Q: The target is an antitoxin Xre/MbcA/ParS-like toxin-binding domain-containing protein from Actinomycetota.

Target sequence: MTPAPPPPEGRLLVGPFLTEREFERRVHAPRGSVRDHAFLLRIDGLLSLEPVYPVFQLDGDVVRADMAWLVTLLKKTMSDLDACDWVYRHSDSLAGLTPIEWLNRSLSLEEAARAIPHG

Starting minibinder: LEDMTNEELFFFFLEGMNEMGVLSDSQYRAARELYERVKEEMGGEIDKLPPQVWPKAFRAVVRLYKRGASDEEVLRAMRAIFVEGR

Co-folded model of the target and the binder:
């Protein structure tokens, strides 16, 4: 089910994505148990009635703690869709890296958090 | 901006795994008890661990319980990761 079509506003939606059931199976959660959590990105309402979950928030079959922390902060100020878009955009505050690249290089989680747009 | 300690983050995510049903109530309670034993063994050194040790411990606890490991196996892994992380 990837890639998803681009949103009308020109947002970049980079896959891969999992359906809710695929996500549940990947993380070994019971059916119906992974609803909406403050530390997960869950994208509704694109071309499908089913929500989808970006794969970048997983490390194999486990939720990434570093990304989960960052997602918790992002969701205080923006939608899941906007957060997904932001983590793929290059940031001057992060030396030109994307937030995903920054975290994948094990760089400061606090600096990534300071780069979150506030307003 | 909240500055959650590594310990607070560790349990924030373990609690999330319990809420999602990835960890049972008994496994989550066991993980808390086992952590307190390791913390006591390490004294103040646990507060000085490099931040990357905590995601490693988190992943190990979750993966072990999902594979049916005993509390004793989880304790050994947790102890090894935190002690080696000094």
């Amino acid at each position: 089910m990837t890639p998803a079509p681009p949103p009308p506003e020109g947002r970049l939606l980079v896959g891969p994505f999992l359906t809710e059931r695929e996500f549940e199976r990947r993380v070994h959660a019971p059916r119906g148990s992974v609803r909406d959590h403050a530390f997960l990105l869950r994208i509704d309402g694109l071309l499908s009635l089913e929500p989808v979950y970006p794969v970048f928030q997983l490390d194999g079959d486990v939720v990434r703690a570093d990304m989960a922390w960052l997602v918790t902060l992002l969701k205080k100020t923006m939608s899941d869709l906007d957060a997904c878009d932001w983590v793929y955009r290059h940031s001057d505050s992060l030396a030109g890296l994307t937030p995903i690249e920054w975290l994948n290089r094990s760089l400061s989680l606090e600096e990534a958090a300071r780069a979150i747009p506030h307003g | 901006l909240e500055d959650m300690t590594n310990e607070e983050l560790f349990f924030f995510f373990l609690e999330g795994m319990n809420e999602m049903g990835v960890l049972s109530d008994s496994q989550y309670r066991a993980a808390r008890e086992l952590y307190e034993r390791v913390k006591e063994e390490m004294g103040g050194e646990i507060d000085k661990l490099p931040p990357q040790v905590w995601p490693k411990a988190f992943r190990a606890v979750v993966r072990l319980y999902k594979r049916g490991a005993s509390d004793e196996e989880v304790l050994r892994a947790m102890r090894a990761i935190f002690v080696e992380g000094r």

A: Every structure and outcome here is computed, not measured, with each effect inferred by comparing predicted interfaces.

Q: With the starting binder as the reference, what does Phe12Leu in helix 1 do?

A: It gives a poorer predicted binder. Binder Phe12 rests against target Phe39, and with leucine the binder cannot be placed reliably. The smaller side chain may be a poor substitute for that contact between aromatic rings.

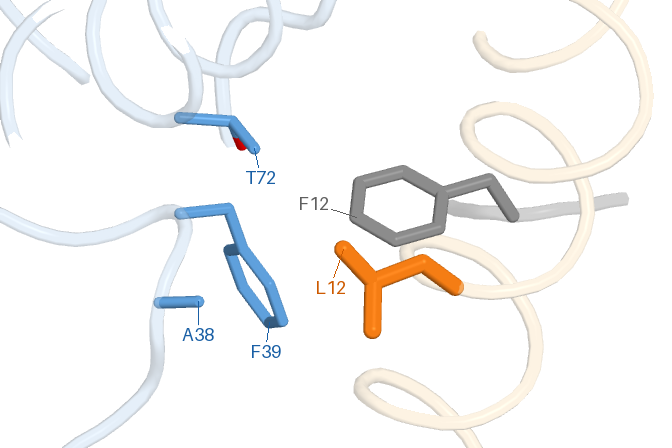
Binder Phe12Leu beside target Ala38, Phe39 and Thr72, with the old side chain gray, the new one orange and target residues blue. These views use one predicted model apiece and draw its polar contacts as dashes; a bond that most other predictions lack is treated as absent in the text.

Q: What about Met17Ile in helix 1 with Lys66Glu in helix 4?

A: The design ranks lower, and its binding position is uncertain. In the reference, Met17 touches target Phe39 and Val63, while Lys66 meets target His28 and forms a salt bridge and a backbone hydrogen bond with Asp61. Glutamate could repel that aspartate, and branched isoleucine could fit less well, but their effects cannot be separated.

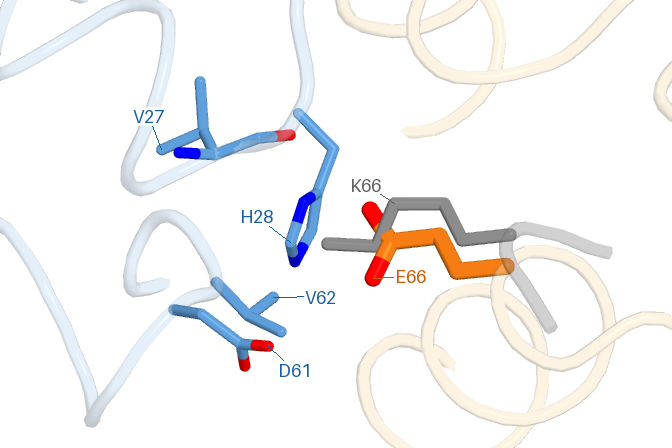
Binder Lys66Glu near target His28 and Asp61.

Q: How do Met4Glu, in the opening loop, and Phe12Arg fare together?

A: They rank about level with the reference, which is kept. Arg12 gives up the contact with target Phe39 and only grazes Ala38 and Thr72. Glu4 forms a salt bridge with target Lys76, where methionine had no lasting partner, and binder Asn6, Trp54 and Pro55 reach target Trp69. These gains may offset the losses at position 12 and elsewhere.

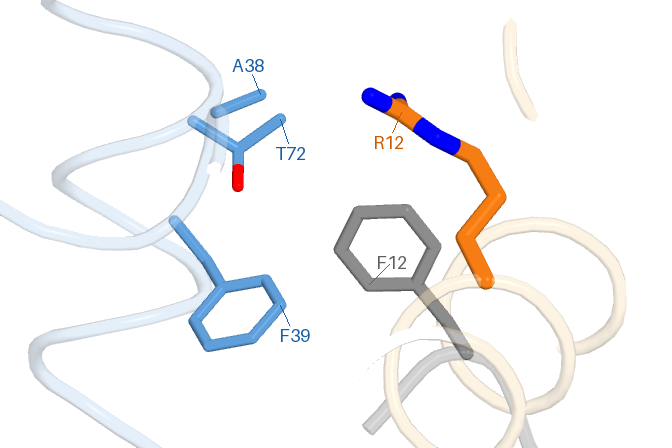
Binder Phe12Arg with target Ala38, Phe39 and Thr72.

Q: And Val22Ala, in the loop after helix 1?

A: That replacement is predicted to destabilize the complex greatly. Valine lies against target Ala29, whereas the alanine design has no dependable bound arrangement. A lone methyl group is probably too small to fill that space.

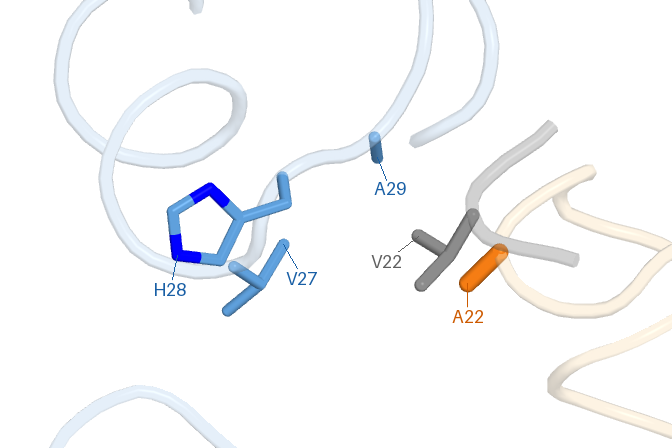
Binder Val22Ala next to target Val27, His28 and Ala29.

Q: What happens with Phe13Trp and Gly16Tyr, both in helix 1?

A: The modelled interface deteriorates sharply. Phe13 sits among target Phe39, Ala65, Ala68 and Trp69, and Gly16 just brushes target Phe39. With both enlarged, the prediction cannot settle on a placement. Crowding is a plausible cause, from either replacement or both.

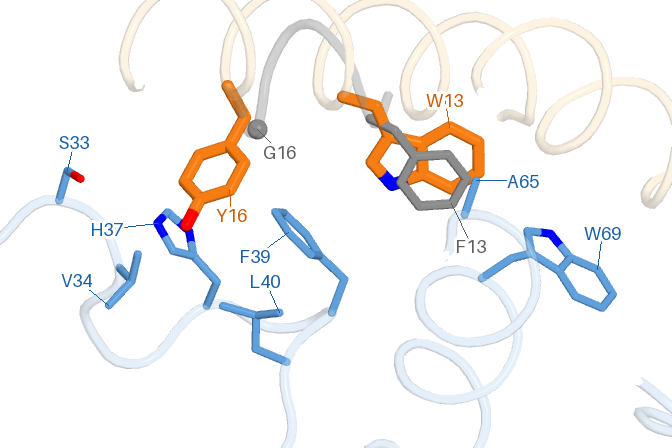
Binder Phe13Trp and Gly16Tyr among target His37, Phe39, Ala65 and Trp69.

Q: In helix 4, what comes of Arg59Tyr with Lys66Gln?

A: The pair is expected to hurt. Arg59 and Lys66 form salt bridges with target Asp59 and Asp61, respectively, which neutral side chains cannot do. That loss may matter, but the new complex is too uncertain to show which replacement is responsible.

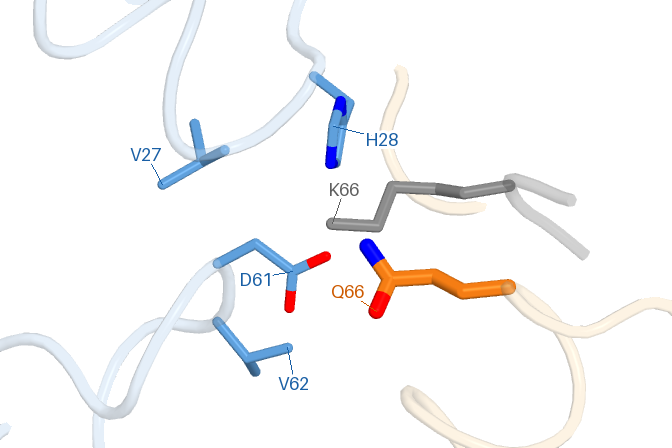
Binder Lys66Gln beside target His28, Asp61 and Val62.

Q: What does Pro55Ala do in the same helix?

A: It makes a far better predicted binder and becomes the reference. Alanine keeps proline's contact with target Ala65. Elsewhere, binder Phe12 gains target Ala38, Met20 gains target Leu40 and Pro51 gains target Leu109, although Arg59 leaves target Val62 and Arg63 loses its salt bridge to target Asp61. Alanine suits a helix and lacks proline's constraining ring, so it may let the binder seat more comfortably.

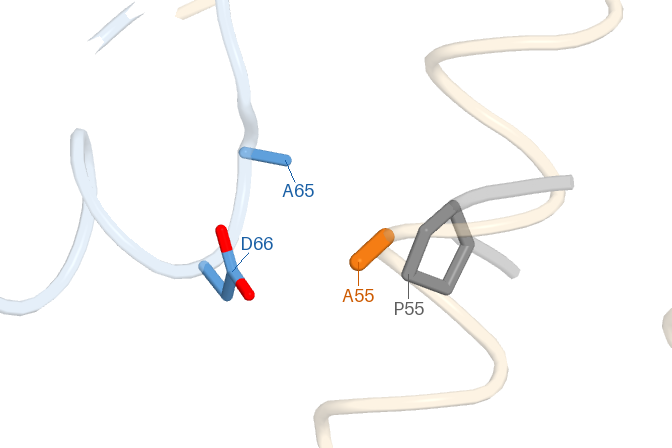
Binder Pro55Ala by target Ala65 and Asp66.

Q: With Ala55 carried forward, what about Glu2Tyr in the opening loop plus Gly16Tyr?

A: This design ranks far lower. Glu2 now only skims target Lys76, and Gly16 lightly meets target His37 and Phe39; with the tyrosines, no trustworthy placement emerges. Both designs containing Tyr16 fare badly, suggesting little room there, though neither isolates it.

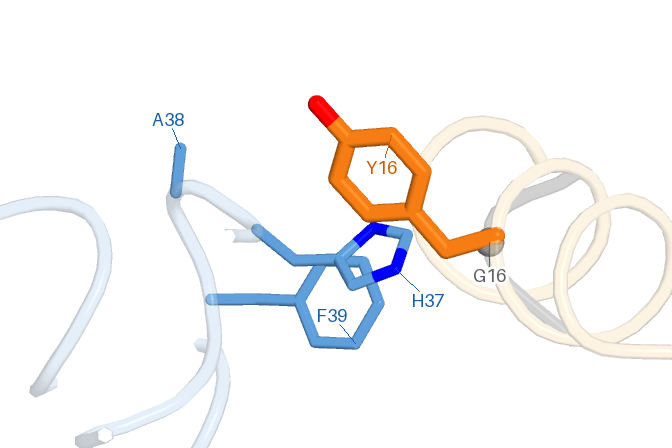
Binder Gly16Tyr, overlaid on the reference's pose, near target His37, Ala38 and Phe39.

Q: And Glu2Ser together with Leu9Met in helix 1?

A: The modelled interface improves, so both enter the reference. Ser2 trades a faint contact with target Lys76 for one with Leu73. Met9 keeps leucine's contact with target Trp69 and extends to Thr72, while binder Asn6 also meets that tryptophan. Methionine's longer, flexible chain may suit this surface, but serine could contribute too.

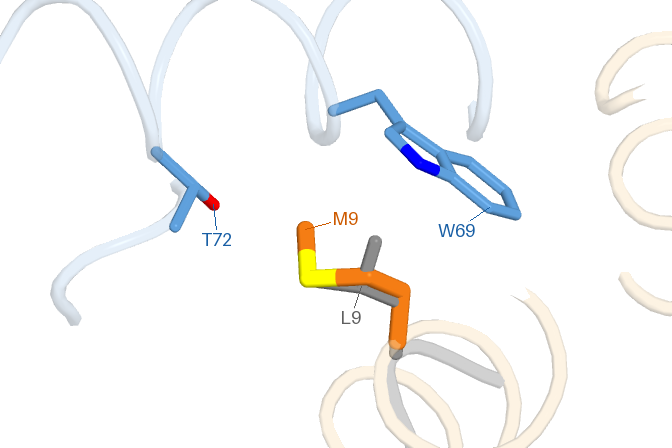
Binder Leu9Met against target Trp69 and Thr72.

Q: How does Val22His compare with that reference?

A: It is a much poorer predicted binder. Valine touches target Val27 and Ala29; histidine stays against Val27 and hydrogen-bonds to its backbone but loses Ala29. Other contacts shift, and binder Met20 and Gln52 lose hydrogen bonds to target Ser33 and Leu107. Taken with the alanine result, this suggests a site suited to a nonpolar side chain of valine's size.

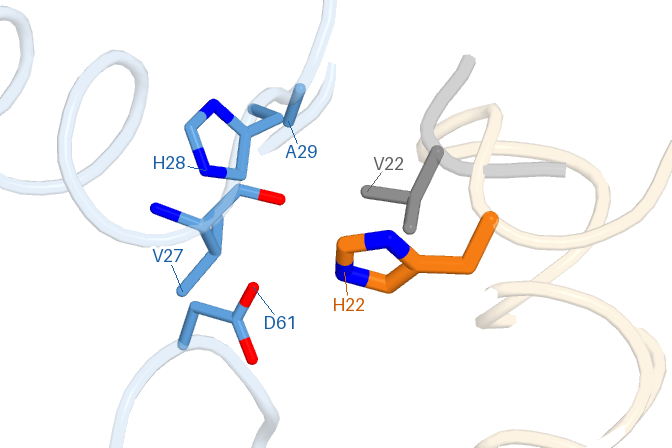
Binder Val22His near target Val27, His28 and Ala29.

Q: What is the effect of Lys66Arg?

A: The ranking is essentially unchanged, and lysine stays. Arginine preserves the contact with target His28 and the salt bridge to Asp61, though not the hydrogen bonds to the Val27 and Asp61 backbones. Either long, positive side chain appears to serve.

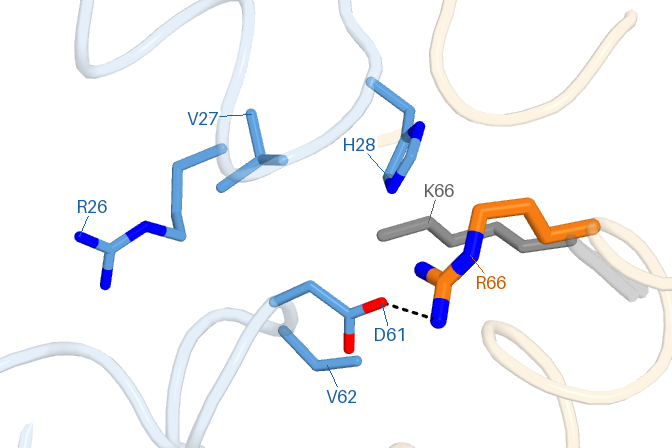
Binder Lys66Arg with target Val27, His28 and Asp61.

Q: What about Asp3Trp in the opening loop and Met20Thr in helix 1?

A: Together they are predicted to destabilize the complex severely, leaving its arrangement unresolved. Asp3 hardly reaches target Lys76, but Met20 nestles among target Val34, His37, Phe39 and Leu40, with a backbone hydrogen bond to Ser33. Short, polar threonine probably cannot fill that site, although the tryptophan may also do harm.

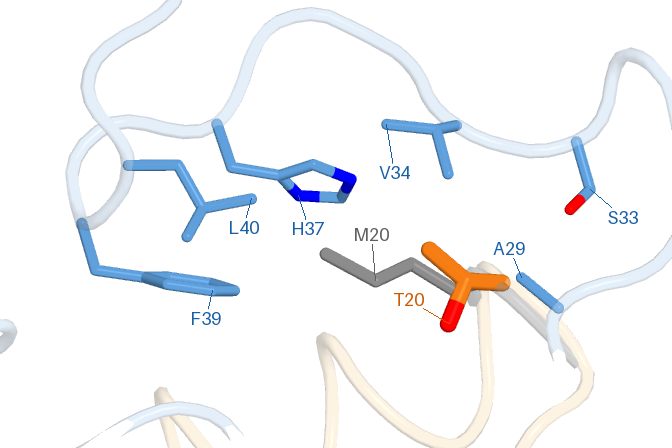
Binder Met20Thr, overlaid on the reference's pose, among target Ser33, Val34, His37, Phe39 and Leu40.

Q: And Asp3Val with Val62Ile in the binder's helix 4?

A: That design ranks much lower. Val3 loses the faint contact with target Lys76, while binder Ile62 touches target Val62 just as valine does. Helix 4 gains contacts, but binder Asn6, Met9 and Phe12 part from target Trp69, Thr72 and Ala38, respectively. Extra bulk might tilt the binder, though the local contacts do not explain so large a drop.

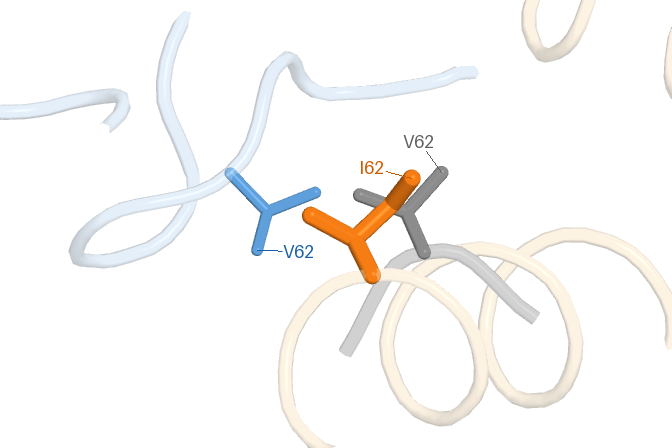
Binder Val62Ile opposite the target's own Val62.

Q: How do Glu19Met in helix 1 and Gln52Asn in helix 4 turn out?

A: They are expected to hurt. Glu19 lies at the fringe of target Ser33, Arg35 and His37, and methionine settles against that histidine. The shorter Asn52 hydrogen-bonds to the backbone of target Leu109 instead of Leu107. Either the lost charge or the moved bond could be the cost.

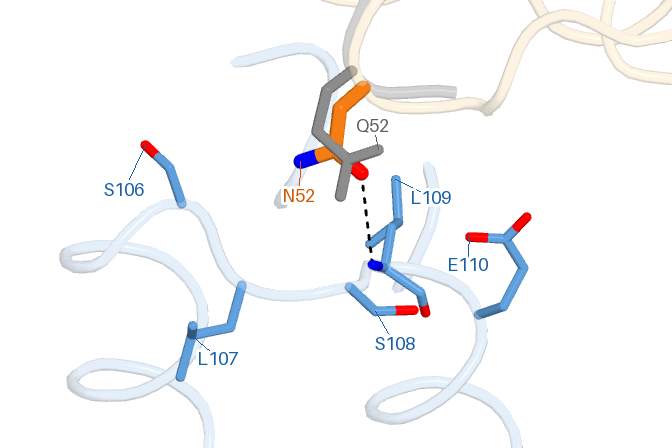
Binder Gln52Asn alongside target Leu107, Ser108 and Leu109.

Q: What does Glu19Lys do alone?

A: The modelled interface deteriorates greatly. Lysine makes no persistent contact, whereas glutamate sits near target Arg35 and His37. Reversing the charge may turn attraction to the arginine into repulsion, which also fits the milder decline of the design with neutral Met19.

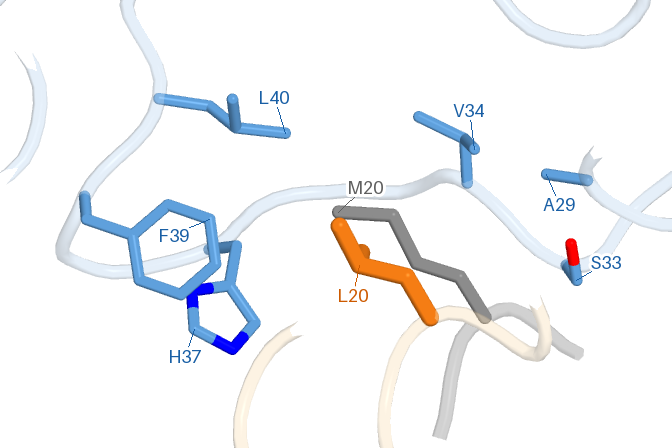
Binder Glu19Lys near target Arg35 and His37.

Q: What about Met20Leu with Phe58Tyr in helix 4?

A: The result is a far poorer predicted binder. Leu20 retains most of methionine's partners but loses target Val34. Tyr58 keeps target Ala65, adds Val62 and hydrogen-bonds to the Val63 backbone, yet binder Asn6, Met9 and Phe12 lose target Trp69, Thr72 and Ala38. The new contacts may come at the expense of helix 1's fit, with neither replacement singled out.

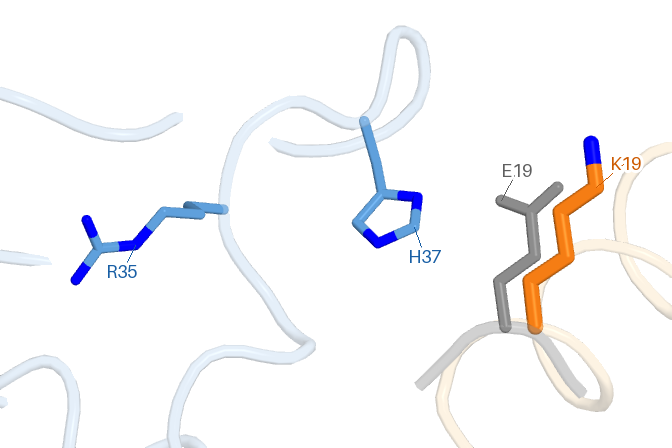
Binder Met20Leu among target Val34, His37, Phe39 and Leu40.

Q: And Phe58Asn with Arg59Gln?

A: This pair is predicted to stabilize the complex and joins the reference. Position 58 exchanges a nonpolar contact with target Ala65 for a hydrogen bond to Trp69. Gln59 gives up the salt bridge to target Asp59, but lies along Arg64 and Ala65 and hydrogen-bonds to the backbones of Val63 and Ala65. Binder Ala55 gains target Trp69, while binder Phe12 and Phe13 both leave target Phe39. Well-placed amides seem to outweigh the losses, though the credit belongs to the pair.

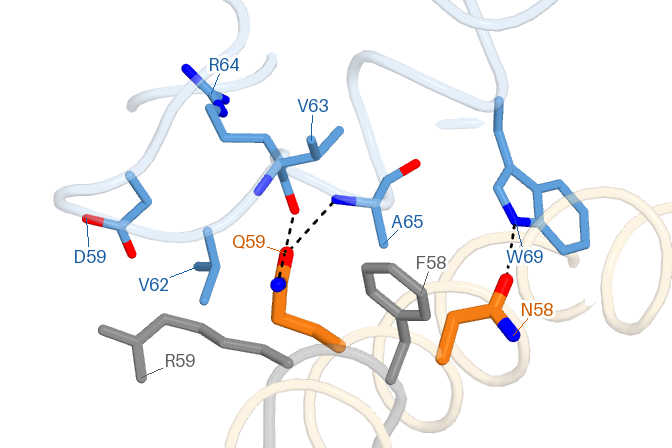
Binder Phe58Asn and Arg59Gln with target Asp59, Val63, Arg64, Ala65 and Trp69.

Q: Which design ranks highest overall?

A: This latest one, carrying Glu2Ser, Leu9Met, Pro55Ala, Phe58Asn and Arg59Gln. It is a far better predicted binder than the start, and its interface is modelled with confidence.

Final sequence: LSDMTNEEMFFFFLEGMNEMGVLSDSQYRAARELYERVKEEMGGEIDKLPPQVWAKANQAVVRLYKRGASDEEVLRAMRAIFVEGR

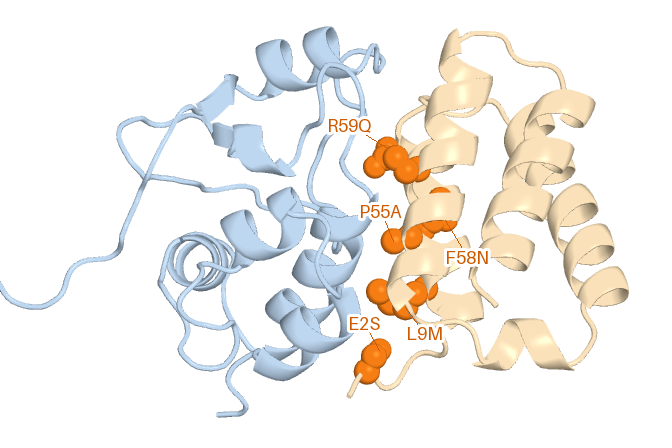
The whole final complex, with the target pale blue, the binder pale orange and side chains that differ from the start as orange spheres.

Q: So what does this target want from a binder?

A: The predictions favor a largely nonpolar face on helix 1: Met9 against target Trp69 and Thr72, Phe12 against target Ala38 and Thr72, Phe13 and Met17 around target Val63, and Met20 among target His37, Phe39 and Leu40.

On helix 4 they favor alanine over proline at 55, the clearest gain from a single replacement. They also favor neutral amides together at 58 and 59, hydrogen-bonding to target Trp69 and the nearby backbone, and a long, positive side chain at 66 beside target His28 and Asp61. At the edge of the interface, they prefer to keep binder Glu19 and Val22.

They disfavor lysine at 19, alanine or histidine at 22, and leucine at 12. Less certainly, because the evidence comes from paired replacements, they argue against bulk at 16, shorter branched side chains at 20 and removing the positive charge at 66.